The starting design is a 94-residue minibinder against a prophage tail fiber N-terminal domain-containing protein from Enterobacterales.

Target sequence: MSVLISGVLTDGAGLPMSGYHIILKARQNTSAVVMRTVATVVTGSAGEYAFGAQTGRYDVYLRSCIEREYCVGDISVYDDSKPGTLNDFLTALDEGDLKPDVVKRFEEMVAQAQQSAEAAAESERQAGQHVADAQQIKSDCETLADNVQQNAEDV

Starting binder: GPFRLSLSALVRDDDDEPVFRFRLRSPNGLLIIVVIVDDDADDEEEAEEEIRRSLERFVRPPPPPGTLVVGVVRLSLRRLLSVYRWMISFIRSQ

Backbone model:
Amino acid sequence: MSVLISGVLTDGAGLPMSGYHIILKARQNTSAVVMRTVATVVTGSAGEYAFGAQTGRYDVYLRSCIEREYCVGDISVYDDSKPGTLNDFLTALDEGDLKPDVVKRFEEMVAQAQQSAEAAAESERQAGQHVADAQQIKSDCETLADNVQQNAEDV
Amino acid sequence: GPFRLSLSALVRDDDDEPVFRFRLRSPNGLLIIVVIVDDDADDEEEAEEEIRRSLERFVRPPPPPGTLVVGVVRLSLRRLLSVYRWMISFIRSQ
Repeated sequence: MSVLISGVLTDGAGLPMSGYHIILKARQNTSAVVMRTVATVVTGSAGEYAFGAQTGRYDVYLRSCIEREYCVGDISVYDDSKPGTLNDFLTALDEGDLKPDVVKRFEEMVAQAQQSAEAAAESERQAGQHVADAQQIKSDCETLADNVQQNAEDV
Repeated sequence: GPFRLSLSALVRDDDDEPVFRFRLRSPNGLLIIVVIVDDDADDEEEAEEEIRRSLERFVRPPPPPGTLVVGVVRLSLRRLLSVYRWMISFIRSQ
């Protein structure tokens, strides 16, 4: 027995996503195979979709044309699942969500990388000043050597 | 408030770019923004503006009940975290 999943798909501008393929990929429990396409549904002119899903766990993909598909999430369908929208099934699984602690670690890592880049830039500026100082010393030495040679010629 | 915002990593091939998903749930619907992480992404400003408009449109006016809203953008990891902070602040103000 399959469970009816139906609803409407729109884009961020509020327009219907017409002609989109909703692709369900099931994970196979074999030693060699990870994912297999088990269903493809095409949205109508108002972005509407309806399909029956058998029990199982699926990754849900969207694709408009020949463009690369992208995963929007995963769903689990059980024998006692109620008919509903794709939203109902997508919101039932929060596994894999980044917890606030993990997000905070990401923020700290980005801040550390930026700080390291700033420190490297400062070191580069200081090295450039040392090179400039050395060039000035060399120029001064060349000037002094010219003066010494000119003095010797005068005698 | 009545909105729940989360950020999660999506399953990907080892050879593909990292992919993350913003999920904003409301009583009326679900907004999903798929972010492909690309540190060389062009036009990140346009991508961020598209995200902002998508959130604003999803919150005011809310979509019809049961509507799934989907967007796809490319952002650097730093911009992804910056956008996430903005989203948290925006949602809390609602």

Every structure and outcome described here comes from computational prediction of the interface, not from measurement.

The binder's fourth strand pairs with a target strand: L68 and V70 make backbone hydrogen bonds along target V8 and T10, while their side chains rest on a largely hydrophobic surface. Binder L30 lies against target N87, L90 and T91, and binder F20 and L81 meet a target helix around F106. Each variant is compared with the reference, the best design so far.

A9H puts an imidazole ring on the binder's first strand, where alanine has no steady target contact. The predicted affinity conferred by A9H trails that of the reference. The complex cannot be modelled with confidence, so no contacts explain the loss.

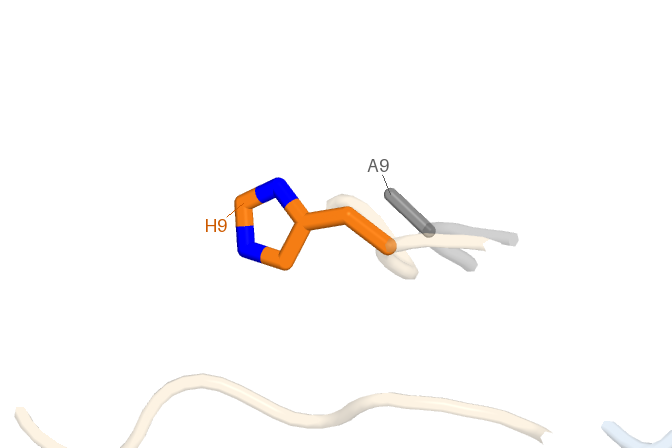
A9H, with no target residue near enough to draw; close-ups show old side chains in gray, new ones in orange and target residues in blue. These views use one predicted model apiece and draw its polar contacts as dashes; a bond that most other predictions lack is treated as absent in the text.

R21Y+L77V changes a second-strand arginine that hydrogen-bonds to the backbone of target V72, and a second-helix leucine with no lasting contact. Relative to the reference, the pair is predicted to strongly favor complex formation. Y21 hydrogen-bonds to the backbone of target C71 and lies against C71 and V72, while V77 meets target M109. Binder R12 gains a hydrogen bond to target Y61, though binder R23 and I32 lose contacts. Tyrosine may suit this strand by offering both a flat ring and a hydroxyl, but neither change can be credited alone. Both enter the reference.

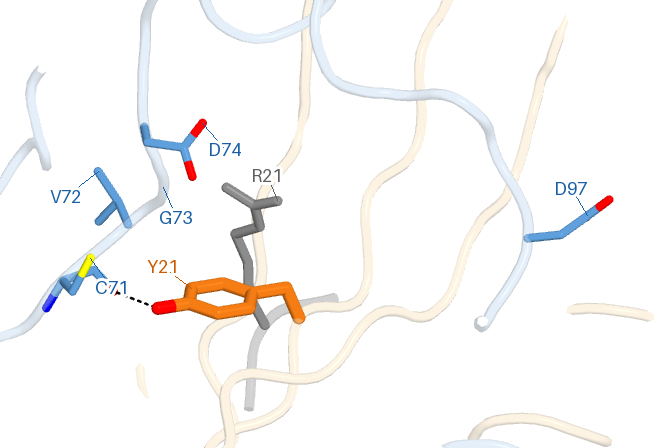
R21Y beside target C71, V72, G73, D74 and D97.

L80R puts a charge in the second helix, where leucine touches target F106. This change greatly weakens predicted affinity. R80 only grazes target M109, and binder L7 and F20 lose their packing against target L98 and F106, respectively. The charge probably disturbs a hydrophobic cluster.

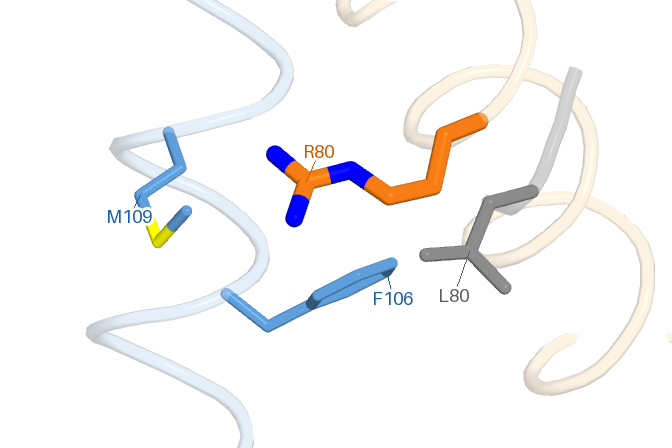
L80R with target F106 and M109.

A9K replaces the first-strand alanine, which now brushes target V102. Placed in the reference, it seems inconsequential for predicted binding and is not kept. K9 scarcely reaches target G96; binder R25 gains a hydrogen bond to target T91, while F20 loses target F106. A flexible lysine may be easier to accommodate here than histidine's ring.

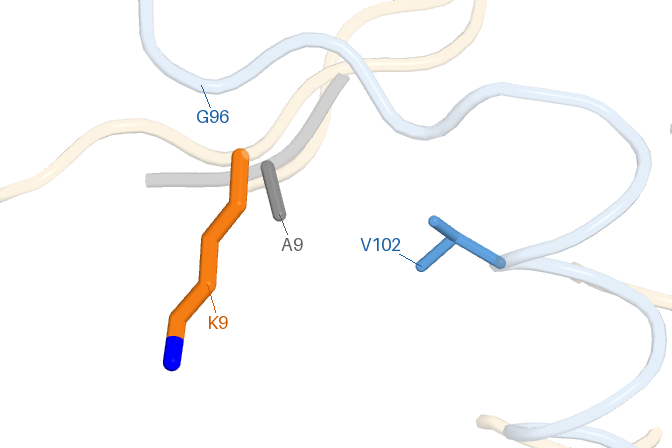
A9K with target G96 and V102.

L68G removes a fourth-strand side chain that nestles against target L9, L86 and L90, at a position whose backbone pairs with target V8 and T10. The resulting computed affinity falls far below that of the reference. No reliable pose emerges. Glycine plausibly sacrifices hydrophobic packing and loosens the strand as well.

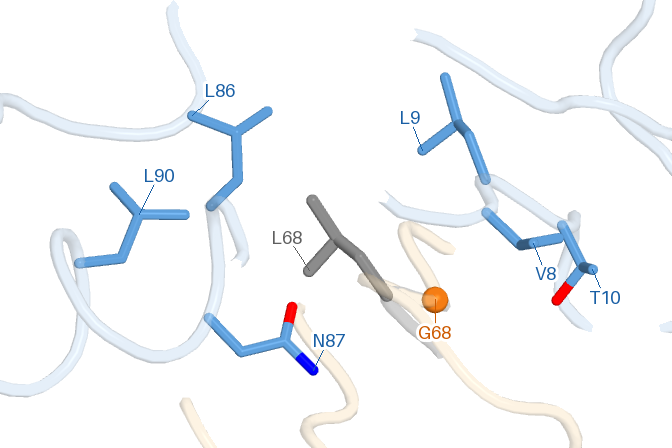
L68G laid onto the earlier design's pose, with target V8, L9, T10, L86, N87 and L90.

V72R, farther along that binder strand, replaces a valine resting on target Y70. Compared with the reference, it is predicted to favor complex formation, and it is carried forward. R72 still rests on Y70, so the contacts alone do not explain the gain. Arginine's long stem may preserve the packing while its charge complements nearby target E67.

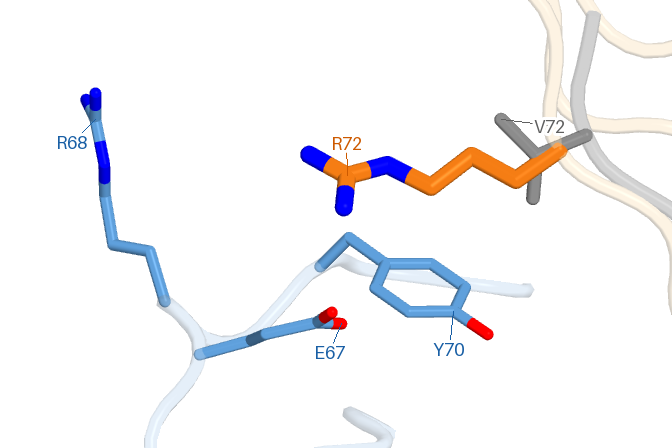
V72R with target E67, R68 and Y70.

S8Y enlarges a first-strand serine that touches target D97. It leaves predicted affinity about as it is, and serine stays. Y8 lies against target L93 and hydrogen-bonds to its backbone, while binder L80 picks up target F106. The new contacts may merely compensate for the one given up.

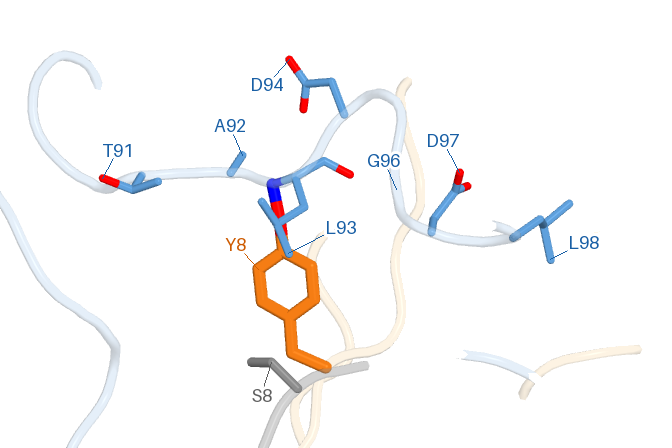
S8Y near target residues including L93, D94 and D97.

P27F+L81R changes a loop proline without a steady contact and a second-helix leucine lying against target F106, E107 and V110. In the reference, this pair appears highly unfavorable to modelled binding. The binder cannot be placed confidently. A charge against F106 and V110 is a plausible cause, but so is losing proline's constraint on the loop, and the variant does not separate them.

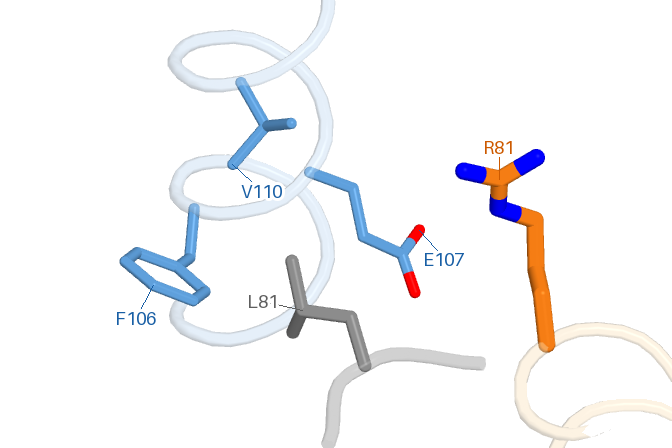
L81R laid onto the earlier design's pose, with target F106, E107 and V110.

L68A trims the leucine contacting target L9, L86 and L90 to a methyl group. The affinity expected with L68A trails the reference by a wide margin. A68 keeps the backbone bonds to target V8 and T10, and binder G66 adds pairing with V8, but the side-chain packing disappears, as does binder R25's bond to target N87. Strand pairing alone is apparently insufficient.

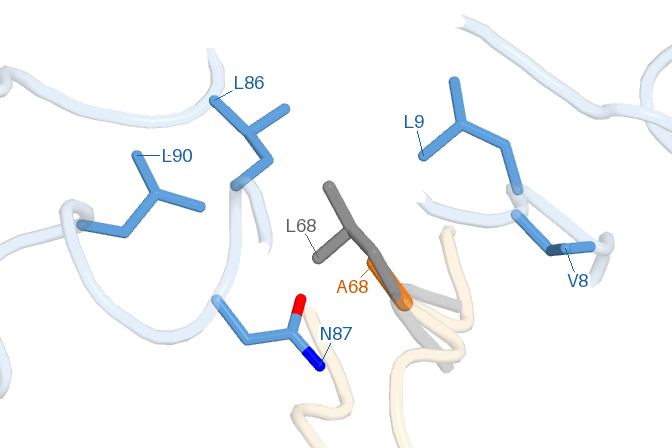
L68A with target V8, L9, L86, N87 and L90.

L68Q offers the same hydrophobic patch a polar side chain of roughly leucine's size. Relative to the reference, it strongly disfavors complex formation in the prediction. The pose is uncertain, but a likely difficulty is burying an amide among leucine side chains that cannot hydrogen-bond to it.

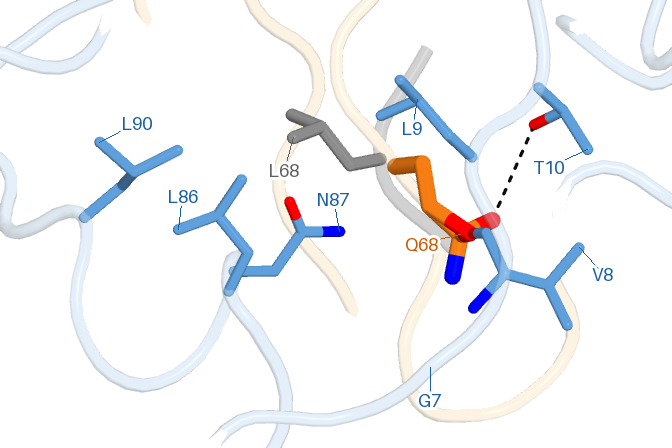
L68Q with target G7, V8, L9, T10, L86, N87 and L90.

L30I moves the branch point of a third-strand leucine that contacts target N87 and L90. Predicted affinity weakens sharply. I30 keeps N87 but loses L90, and binder R25 loses its bond to the N87 backbone. Since both side chains are hydrophobic, shape is probably what matters.

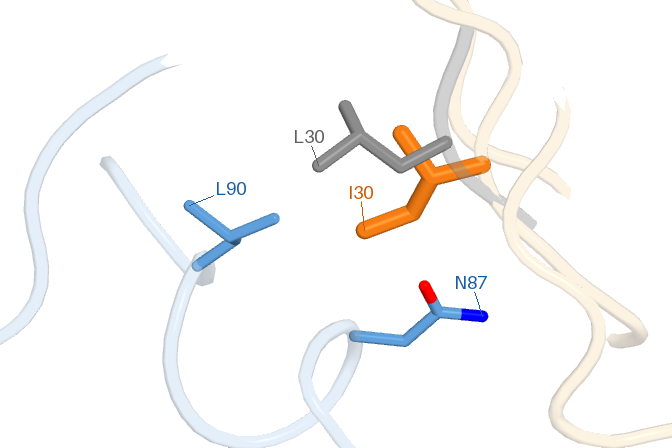
L30I with target N87 and L90.

L68I makes the same swap at the leucine facing target L9, L86 and L90. It seems very unfavorable to computed binding. There is no dependable pose to inspect, though branching next to the backbone may keep isoleucine from filling the space leucine occupies.

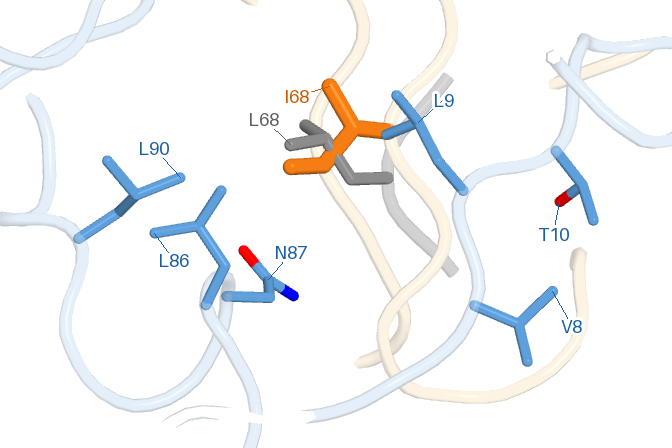
L68I with target V8, L9, T10, L86, N87 and L90.

L7F replaces a first-strand leucine that both touches target L98 and pairs with its backbone. The predicted affinity roughly equals that of the reference, which keeps leucine. F7 reaches target L98 and F106 but loses the backbone bond, while binder R25 gains a salt bridge to target D94. The gains and the loss may cancel.

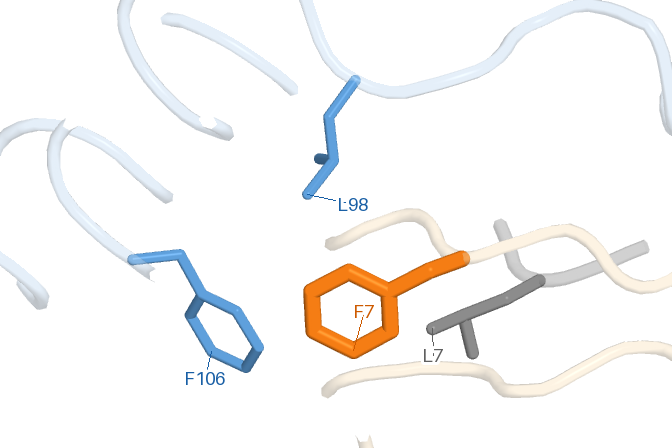
L7F with target L98 and F106.

L68Y introduces an aromatic ring where leucine meets target L9, L86 and L90. Against the reference, it is predicted to heavily disfavor complex formation. The binder shifts: Y68 touches target T10, and binder T67 takes over its backbone pairing with that residue. The ring seems too bulky for the leucine's site.

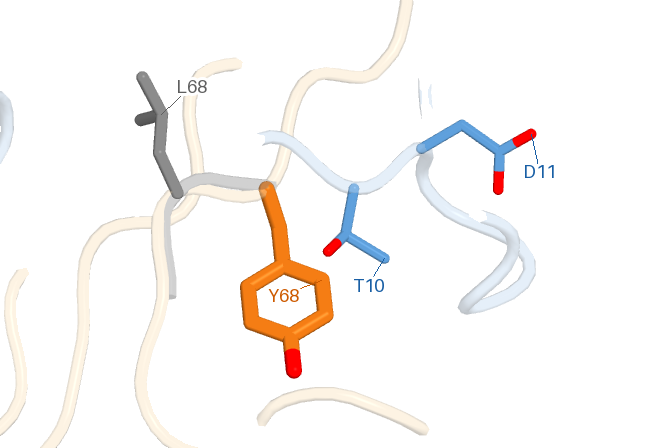
L68Y with target T10 and D11, the old binder laid onto the new pose.

S8K+S54N changes the serine next to target D97 and a first-helix serine that touches target G12 and hydrogen-bonds to its backbone. Together they greatly weaken modelled affinity. K8 only skims target D94, and N54 stays against G12 without the hydrogen bond. Binder L68 also loses target L90, and R25 its bond to target N87. These losses may account for the result, but neither change can be blamed individually.

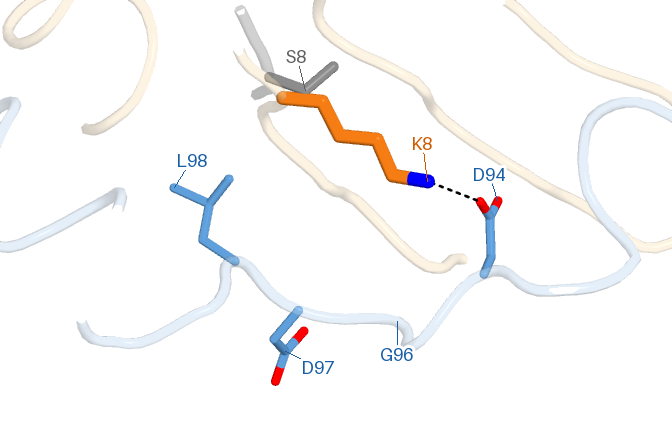
S8K with target D94, G96, D97 and L98.

P61N replaces a binder loop proline that has no steady contact with the target. Placed in the reference, it seems favorable to predicted binding, and it is kept. N61 makes no steady contact either, but binder R23 now bonds to the backbone of target V72 and touches target L93, while binder S54 loses its bond to target G12. The effect is presumably indirect, perhaps through a more flexible loop.

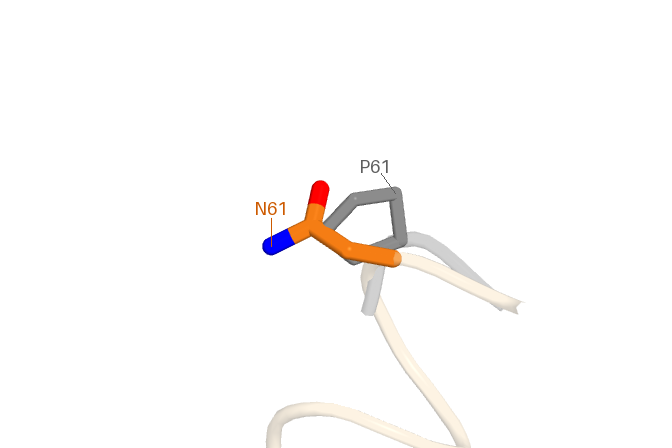
P61N, with no target residue near enough to draw.

The best design overall is R21Y+V72R+L77V+P61N. It has a confidently modelled interface and is predicted to bind far better than the start.

Final binder: GPFRLSLSALVRDDDDEPVFYFRLRSPNGLLIIVVIVDDDADDEEEAEEEIRRSLERFVRNPPPPGTLVVGRVRLSVRRLLSVYRWMISFIRSQ

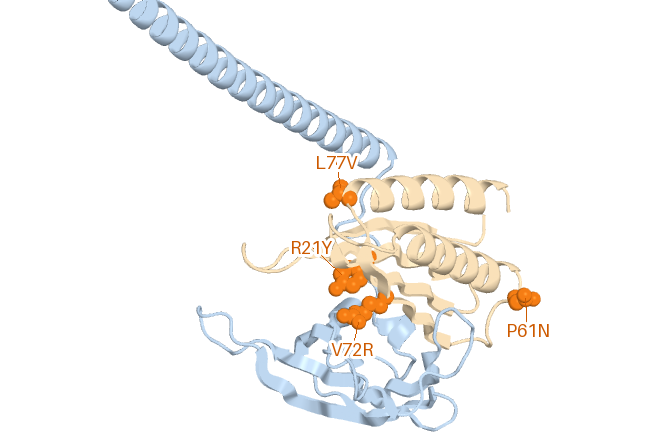
The whole final complex, with the target in pale blue, the binder in pale orange and the changed side chains as orange spheres.

For this target, the predictions favor a binder strand that pairs with target V8 and T10 and carries well-fitted hydrophobic side chains. Binder position 68 calls for leucine against target L9, L86 and L90; glycine, alanine, glutamine, isoleucine and tyrosine all fare far worse. Binder V70 extends that packing, and position 30 prefers leucine to isoleucine. Toward the target helix bearing F106 and V110, the favored design keeps binder F20, L80 and L81 hydrophobic.

Around this core, the predictions favor arginine at binder position 72, which in the final model rests on target Y70 and forms a salt bridge with target E67. They also favor binder Y21 together with V77, and asparagine over proline at loop position 61. Aromatic rings at binder positions 7 and 8 bring no clear benefit. The changes to avoid are reshaping L68 or L30, placing arginine at 80 or histidine at 9, and the pairs P27F+L81R and S8K+S54N.